Changes to a minibinder against ApaG

Our target is the Co2+/Mg2+ efflux protein ApaG from Flavobacteriales: MTTALNSGIIISVDSRYEEKFSNPIAKLYLFSYGIRIENKNEGAIQLISRYWKITDSNTHEREVKGEGVIGEKPIIKPGESYTYRSSCDFTTDMGKMSGYYVMKNLESGLNFNVEIPEFSLIVPYKLN

We start from this 93-residue minibinder: WREEFLEFLEELIKNGYDAIEVLEALSEYSDEFSADDLRFFIHRLEKLEERIERLYEETGDEEYENAKRIARVILVVVEDLLEEKESSSKSSR

A model of the two together, with the target as the first chain:
Amino acid sequence: MTTALNSGIIISVDSRYEEKFSNPIAKLYLFSYGIRIENKNEGAIQLISRYWKITDSNTHEREVKGEGVIGEKPIIKPGESYTYRSSCDFTTDMGKMSGYYVMKNLESGLNFNVEIPEFSLIVPYKLN
Amino acid sequence: WREEFLEFLEELIKNGYDAIEVLEALSEYSDEFSADDLRFFIHRLEKLEERIERLYEETGDEEYENAKRIARVILVVVEDLLEEKESSSKSSR
């Protein structure tokens, strides 16, 4: 689990390899990640958009930009948390993700970026 | 179930990262899907990929490139499920 505090927002990330949905023969390595966003600010915030930089171990990079997360633009009240899960696929057995959210402080009306800490996505060694 | 699955596919075009919830739901309820249901899903996913590719060609919007990638992930998983179901149905009783 990777955790960071930025602009009064705590972001925690868990990831795991999804073996049952992966197919190494087809070069599909699927990971899921859970994100917890805790608002330590005094005002409510709203998640507006996301940016991800996704790097495969074979040096391929891609970007994902989009409105909200999982079809939502959640409003997170002071002292509350929002949690969601999503997934990322790679063509090799490891990679990494990093990025940021654009948040809006609903009291001030100002947007601000909250960095998402970089995390690695590595297929665990399996013992037989 | 079919209609809900198609609605989630459209949301994948917009959101990029909710494929895992669809895949987990599909896996959890896989006993309720027949081989014919899975063939139907594969057909619809292939048509969706074609539509996304046309939209990418028309607009150049990289959001469609990500949507196509997600649809392909789901397609691979559904194909694996179909293969398992057809093998299991011949030997289980």
């Amino acid at each position: 689990m990777t955790t960071a505090l930025n602009s009064g927002i705590i972001i925690s990330v868990d990831s795991r390899y999804e073996e049952k949905f992966s197919n190494p023969i087809a070069k599909l390595y699927l990971f899921s990640y859970g994100i917890r966003i805790e608002n330590k600010n005094e005002g409510a915030i709203q998640l507006i958009s996301r940016y991800w930089k996704i790097t495969d171990s074979n040096t391929h990079e891609r970007e994902v930009k989009g409105e909200g997360v999982i079809g939502e633009k959640p409003i997170i009240k002071p002292g509350e948390s929002y949690t969601y899960r999503s997934s990322c696929d790679f063509t090799t057995d490891m990679g990494k993700m990093s990025g940021y959210y654009v948040m809006k402080n609903l009291e001030s009306g100002l947007n601000f970026n909250v960095e998402i800490p970089e995390f690695s996505l590595i297929v665990p060694y399996k013992l037989n | 179930w079919r209609e809900e699955f198609l609605e989630f596919l459209e949301e994948l075009i917009k959101n990029g990262y909710d494929a895992i919830e669809v895949l987990e739901a599909l896996s959890e309820y896989s006993d309720e899907f027949s081989a014919d249901d899975l063939r139907f899903f594969i057909h619809r996913l292939e048509k969706l990929e074609e539509r996304i590719e046309r939209l990418y060609e028309e607009t150049g919007d990289e959001e469609y490139e990500n949507a196509k990638r997600i649809a392909r992930v789901i397609l691979v998983v559904v194909e694996d499920l179909l293969e398992e179901k057809e093998s299991s149905s011949k030997s289980s009783r």

Every structure and every shift in binding here is a computer prediction, with nothing measured.

1. The binder with K14R+Y17Q+R69N+V77S should bind less avidly than the parent sequence, our best design so far. In the parent, binder R69 forms a salt bridge with target D89, and binder V77 rests against target F21. Losing that charge and hydrophobic surface may be the cost, though the mutant cannot be placed reliably on the target.

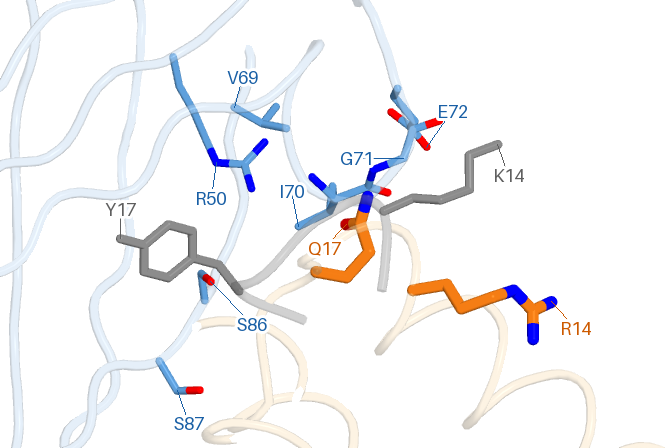
Y17Q+K14R is overlaid on the parent's pose near target I70 and G71, with old side chains gray, new ones orange and target residues blue. The close-ups each come from a single predicted structure, whose polar contacts are dashed; only those that persist from model to model count as bonds in the text.

2. Predicted affinity after A19E+L23F+E63K+R69Y is greatly reduced. Binder L23, which also leans on target F21, grows bulkier, and position 69 again loses its charge. With no trustworthy complex, we cannot divide the blame.

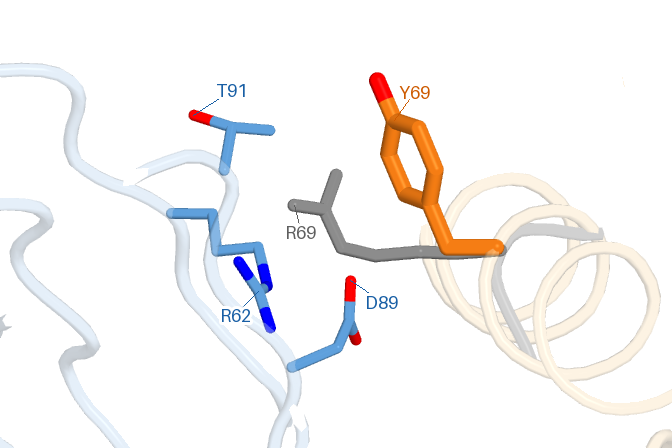
R69Y is overlaid on the parent's pose beside target R62 and D89.

3. With L23K+E63Q+V76E+V77A included, we expect the binder to underperform the parent sequence. Charges replace binder L23, next to target F21, and binder V76, next to target N23 and L28. Burying charge against hydrophobic groups is usually costly, although the new contacts are uncertain.

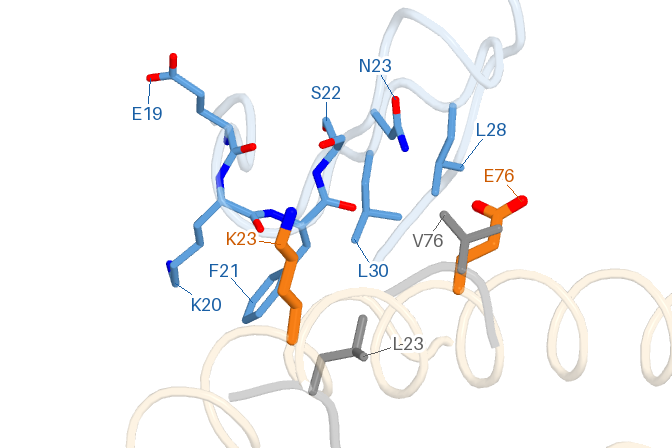
V76E+L23K is superimposed on the parent's pose near target F21, N23 and L28.

4. The I20Q+N66Y+R69H+D80Q mutant's engagement with the target likely fades sharply. Binder I20 originally lies against target E18 and F21. Polar glutamine may suit that spot poorly, but no dependable binding arrangement emerges to confirm it.

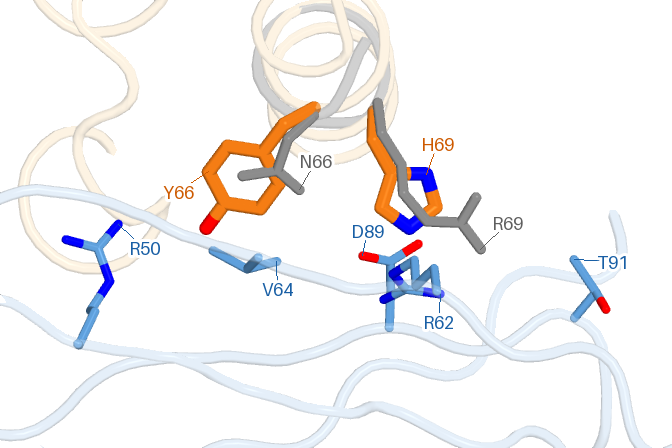
R69H+N66Y appears with target R62, V64 and D89.

5. Following Y17F+L23F+E24G+V76A, computed affinity falls far below the parent's, and the mutant's placement is unresolved. Glycine removes the salt bridge from binder E24 to target R85 and may loosen helix 2, while alanine offers target L28 less surface.

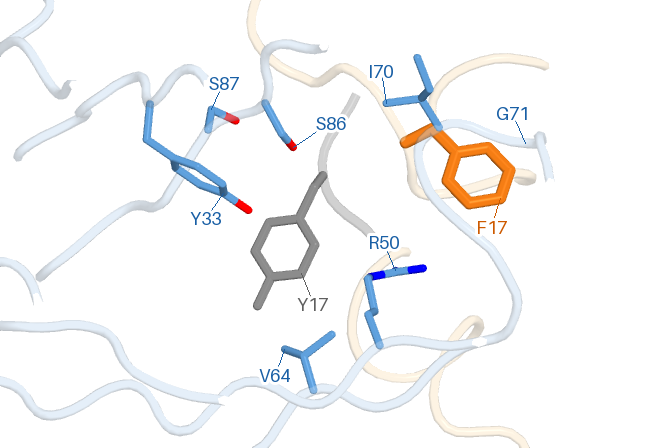
Y17F is shown near target I70 and G71.

6. N15Y+I20N probably impairs binding severely. Binder N15 has no stable contact in the parent, so suspicion falls on the polar replacement for binder I20 beside target F21. Again, there is no reliable complex to inspect.

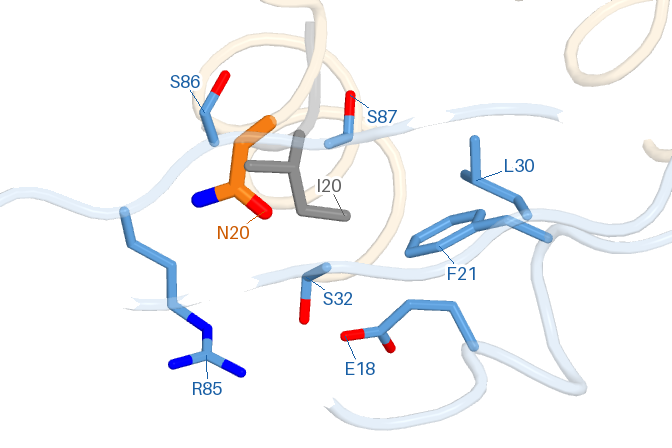
I20N sits among target E18, F21 and S87.

7. With D18E+E24G+S27Y+N66S, the binder should hold the target less avidly than the parent sequence does. The bridge to target R85 is removed again, and tyrosine may crowd target F21 where little S27 fits on the binder. The new geometry remains uncertain.

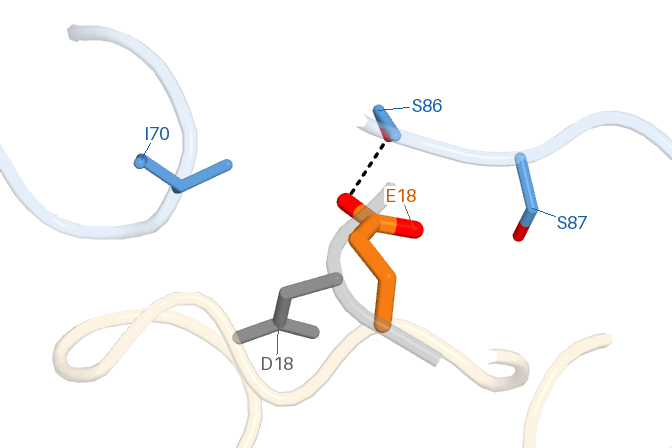
D18E appears near target I70, S86 and S87.

8. Modelled affinity after N15V+Y17D+V73A+D80A is much reduced. Binder V73 normally meets target L28, L30 and D89. Alanine would cover less of those leucines, but we cannot single it out in a mutant with no convincing fit.

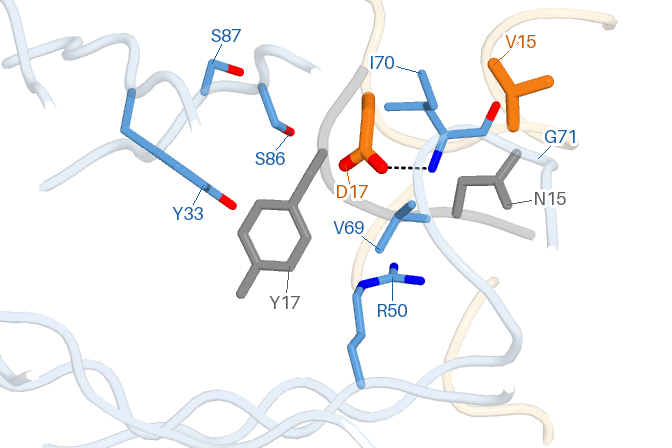
Y17D+N15V is drawn with target R50, I70 and G71.

9. As long as it carries L23A+R69N, the binder is predicted to trail the parent sequence badly. One change trims the side chain facing target F21, and the other removes the charge paired with target D89. Both could matter, though the resulting contacts are unknown.

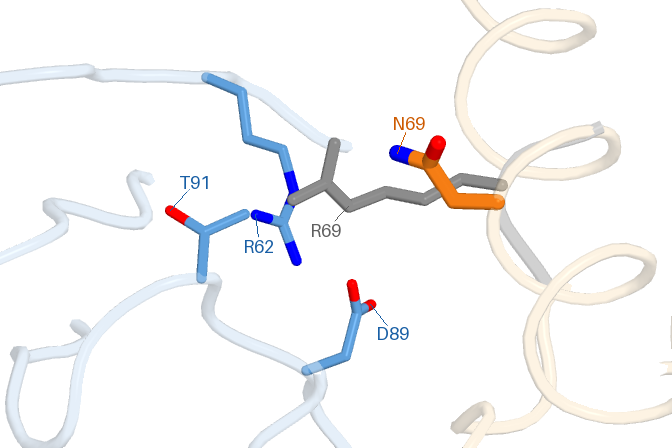
R69N is laid onto the parent's pose beside target R62 and D89.

10. The K14V+Y17R+E21S+V73D mutant's engagement likely remains steady. Binder D73 still touches target L28 but loses target L30 and brings a like charge near target D89. Gains elsewhere may compensate: binder I20 reaches target L30, and binder E63 pairs with target R50. We keep the starting sequence.

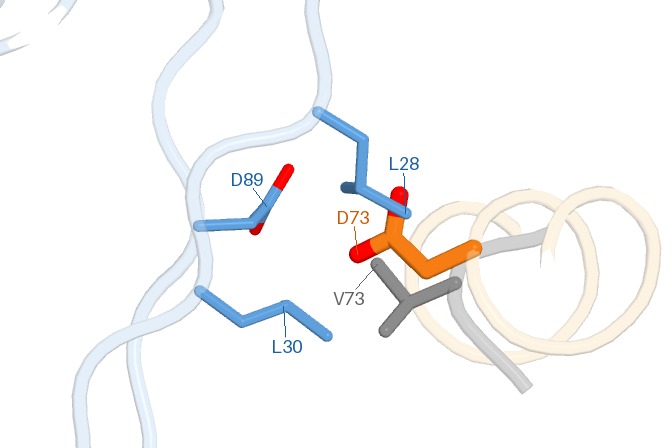
V73D faces target L28, L30 and D89.

11. Following D18S+S27A+S30A+V77Y, predicted affinity rises far above the parent's. Binder S18 settles against target S86, which aspartate only grazed, and binder A27 and Y77 keep their contacts with target F21. Backbone hydrogen bonds appear from binder A19 to target S87 and from binder N15 to target G71, as does the salt bridge to target R50. A closer-fitting loop and an aromatic partner for target F21 may both help. All four changes enter the parent sequence.

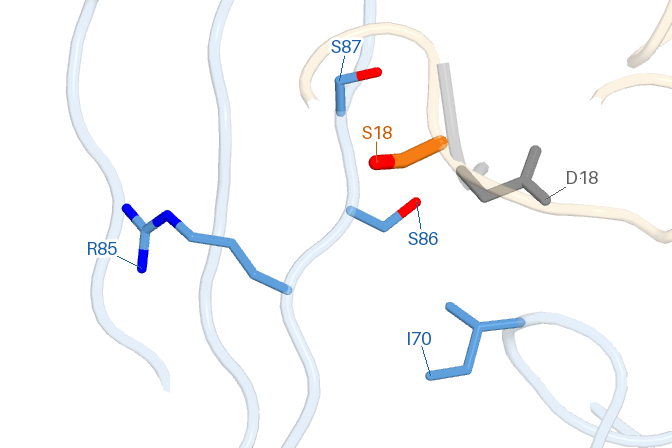
D18S is shown beside target S86 and S87.

12. R69E+D80N probably impairs binding. Binder position 80 hydrogen-bonds to target N23 either way. The likelier cause is at binder position 69, where attraction to target D89 becomes repulsion between two acids.

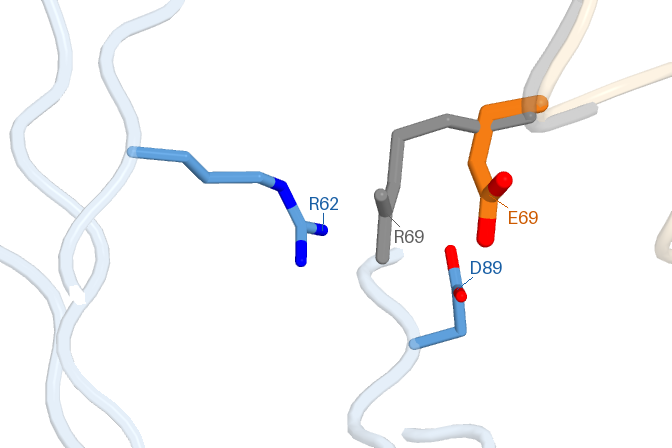
R69E appears with target R62 and D89.

13. The binder with N15F+V76E should bind less avidly than the parent sequence. Binder F15 loses the backbone hydrogen bond to target G71. Binder E76 gains a hydrogen bond to target N23, but binder D80 loses its own, and a charge now lies against target L28, plausibly a poor trade.

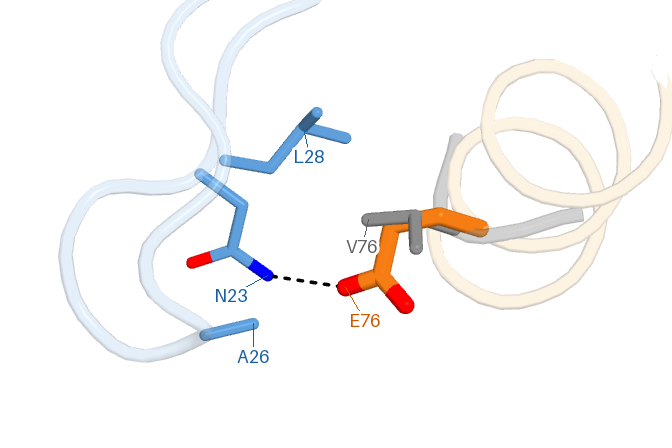
V76E sits near target N23, A26 and L28.

14. Computed affinity after V22G+E65N is improved. Neither position holds a steady target contact before or after, so any effect seems indirect. Binder Y17 gains contact with target G71 and binder E24 bridges to target R85, while the backbone bond to target G71 and the bridge to target R50 disappear. This exchange does not clearly explain the gain. Both changes carry forward.

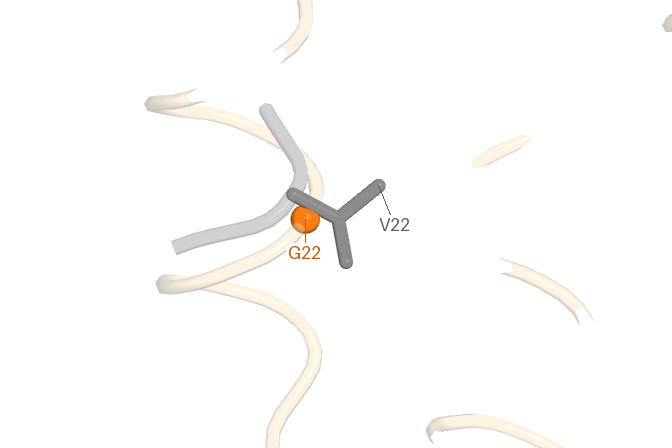
V22G is shown with no target residue close enough to draw.

15. With R69I+R72V included, the binder is expected to fall well short of the parent sequence. Isoleucine still touches target R62 but cannot pair with target D89, and valine loses binder R72's hydrogen bond to the backbone of target A26. The bridge to target R85 also goes, so lost polar links are a plausible cause.

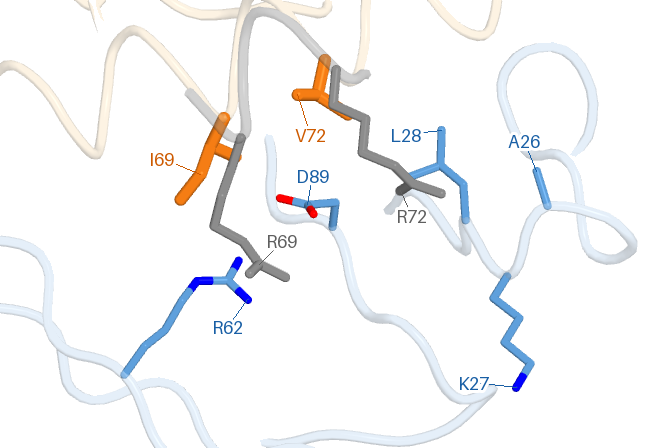
R69I+R72V appears with target A26, R62 and D89.

16. The A19V+L23Q+A27G+E62A mutant's engagement likely fades steeply. Binder L23 and A27 both rest on target F21 in the parent. Making one polar and stripping the other's side chain may spoil that patch, though this mutant cannot be positioned with confidence.

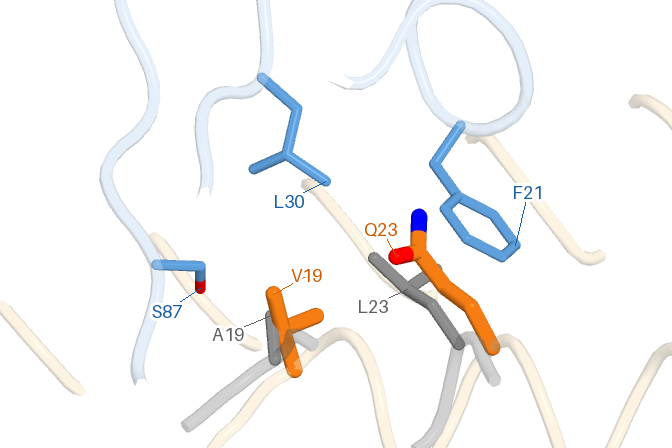
L23Q+A19V is drawn with target F21, L30 and S87.

17. Following I20L+E24Y+E49K+R69H, modelled affinity increases over the parent's. Binder L20 leaves target E18 and F21, keeping target S32, S86 and S87 and adding R85. Binder Y24 gives up a salt bridge but stays on target F21, and binder K49 makes no lasting contact. Binder H69 swaps the salt bridge with target D89 for a hydrogen bond, perhaps easing repulsion from target R62. Mutant 4 also carries R69H, so context evidently matters. We adopt all four changes.

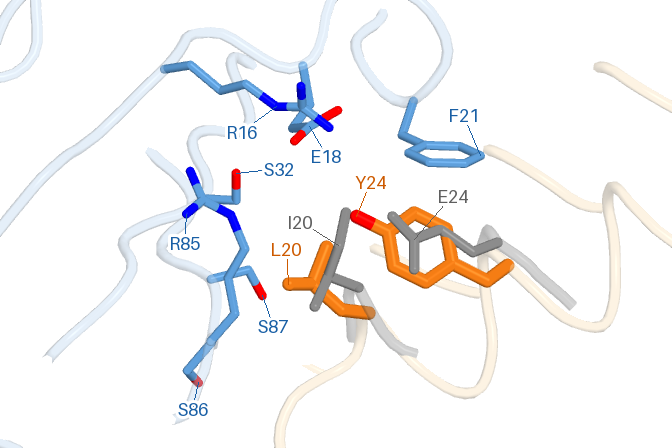
I20L+E24Y lies among target F21, S32, R85 and S87.

18. E62S+R72H probably makes little difference to binding. Binder H72 loses the hydrogen bond to target A26, while binder S62 gains one to the backbone of target K65 and binder E63 pairs with target R50. These may cancel, and the parent sequence stays.

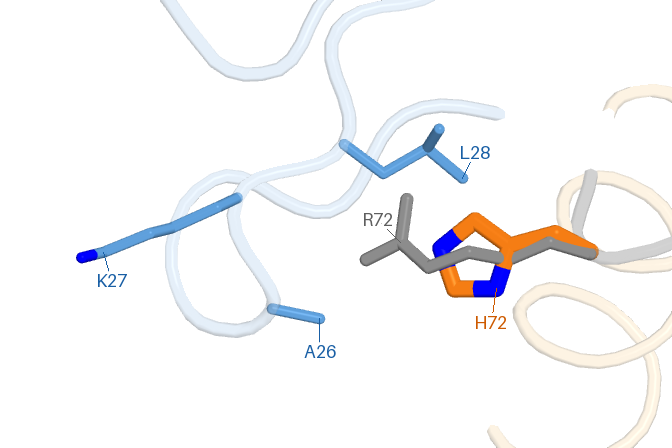
R72H is shown near target A26, K27 and L28.

19. The binder with S18K+A19L+H69F+V73I should bind far less avidly than the parent sequence. Binder K18 lets go of target S86, binder F69 cannot hydrogen-bond to target D89, and binder L20 loses target S32, R85 and S86. Binder I73 reaches target L28, apparently too little to compensate.

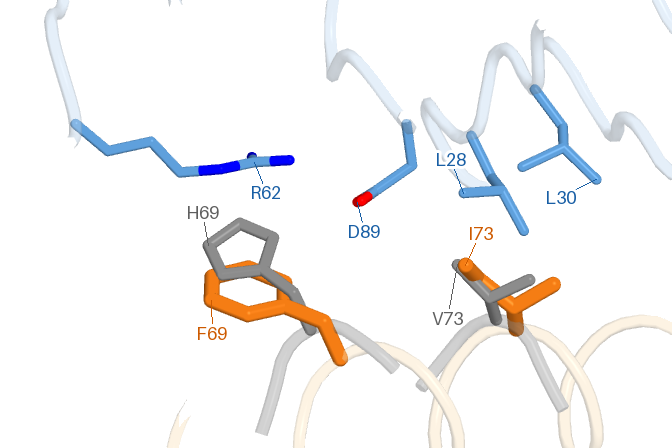
V73I+H69F faces target L28, L30, R62 and D89.

Our best design is mutant 17, which combines the changes from mutants 11, 14 and 17 and is predicted to bind far better than the start: WREEFLEFLEELIKNGYSALEGLYALAEYADEFSADDLRFFIHRLEKLKERIERLYEETGDEEYNNAKHIARVILVYVEDLLEEKESSSKSSR

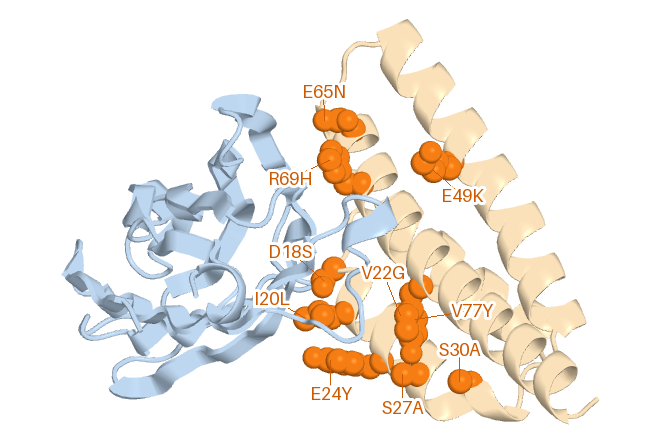
The final complex shows the target in pale blue and the binder in pale orange, with side chains that differ from the start as orange spheres.

So what does ApaG want? The predictions favor hydrophobic and aromatic side chains around target F21, supplied by binder L23, Y24, A27 and Y77, with binder V73 and V76 covering target L30 and L28. They favor small S18 and aliphatic L20 on the binder against the target strand around S86, and binder Y17 against target I70 and G71. Hydrogen bonds complete the interface, from binder H69, R72 and D80 to target D89, the A26 backbone and N23, respectively.

On the binder, the predictions discourage polar amides at 20, replacing L23, glutamate at 76, and an acidic or purely hydrophobic residue at 69. Because every mutant combines several changes, each of these preferences remains an inference.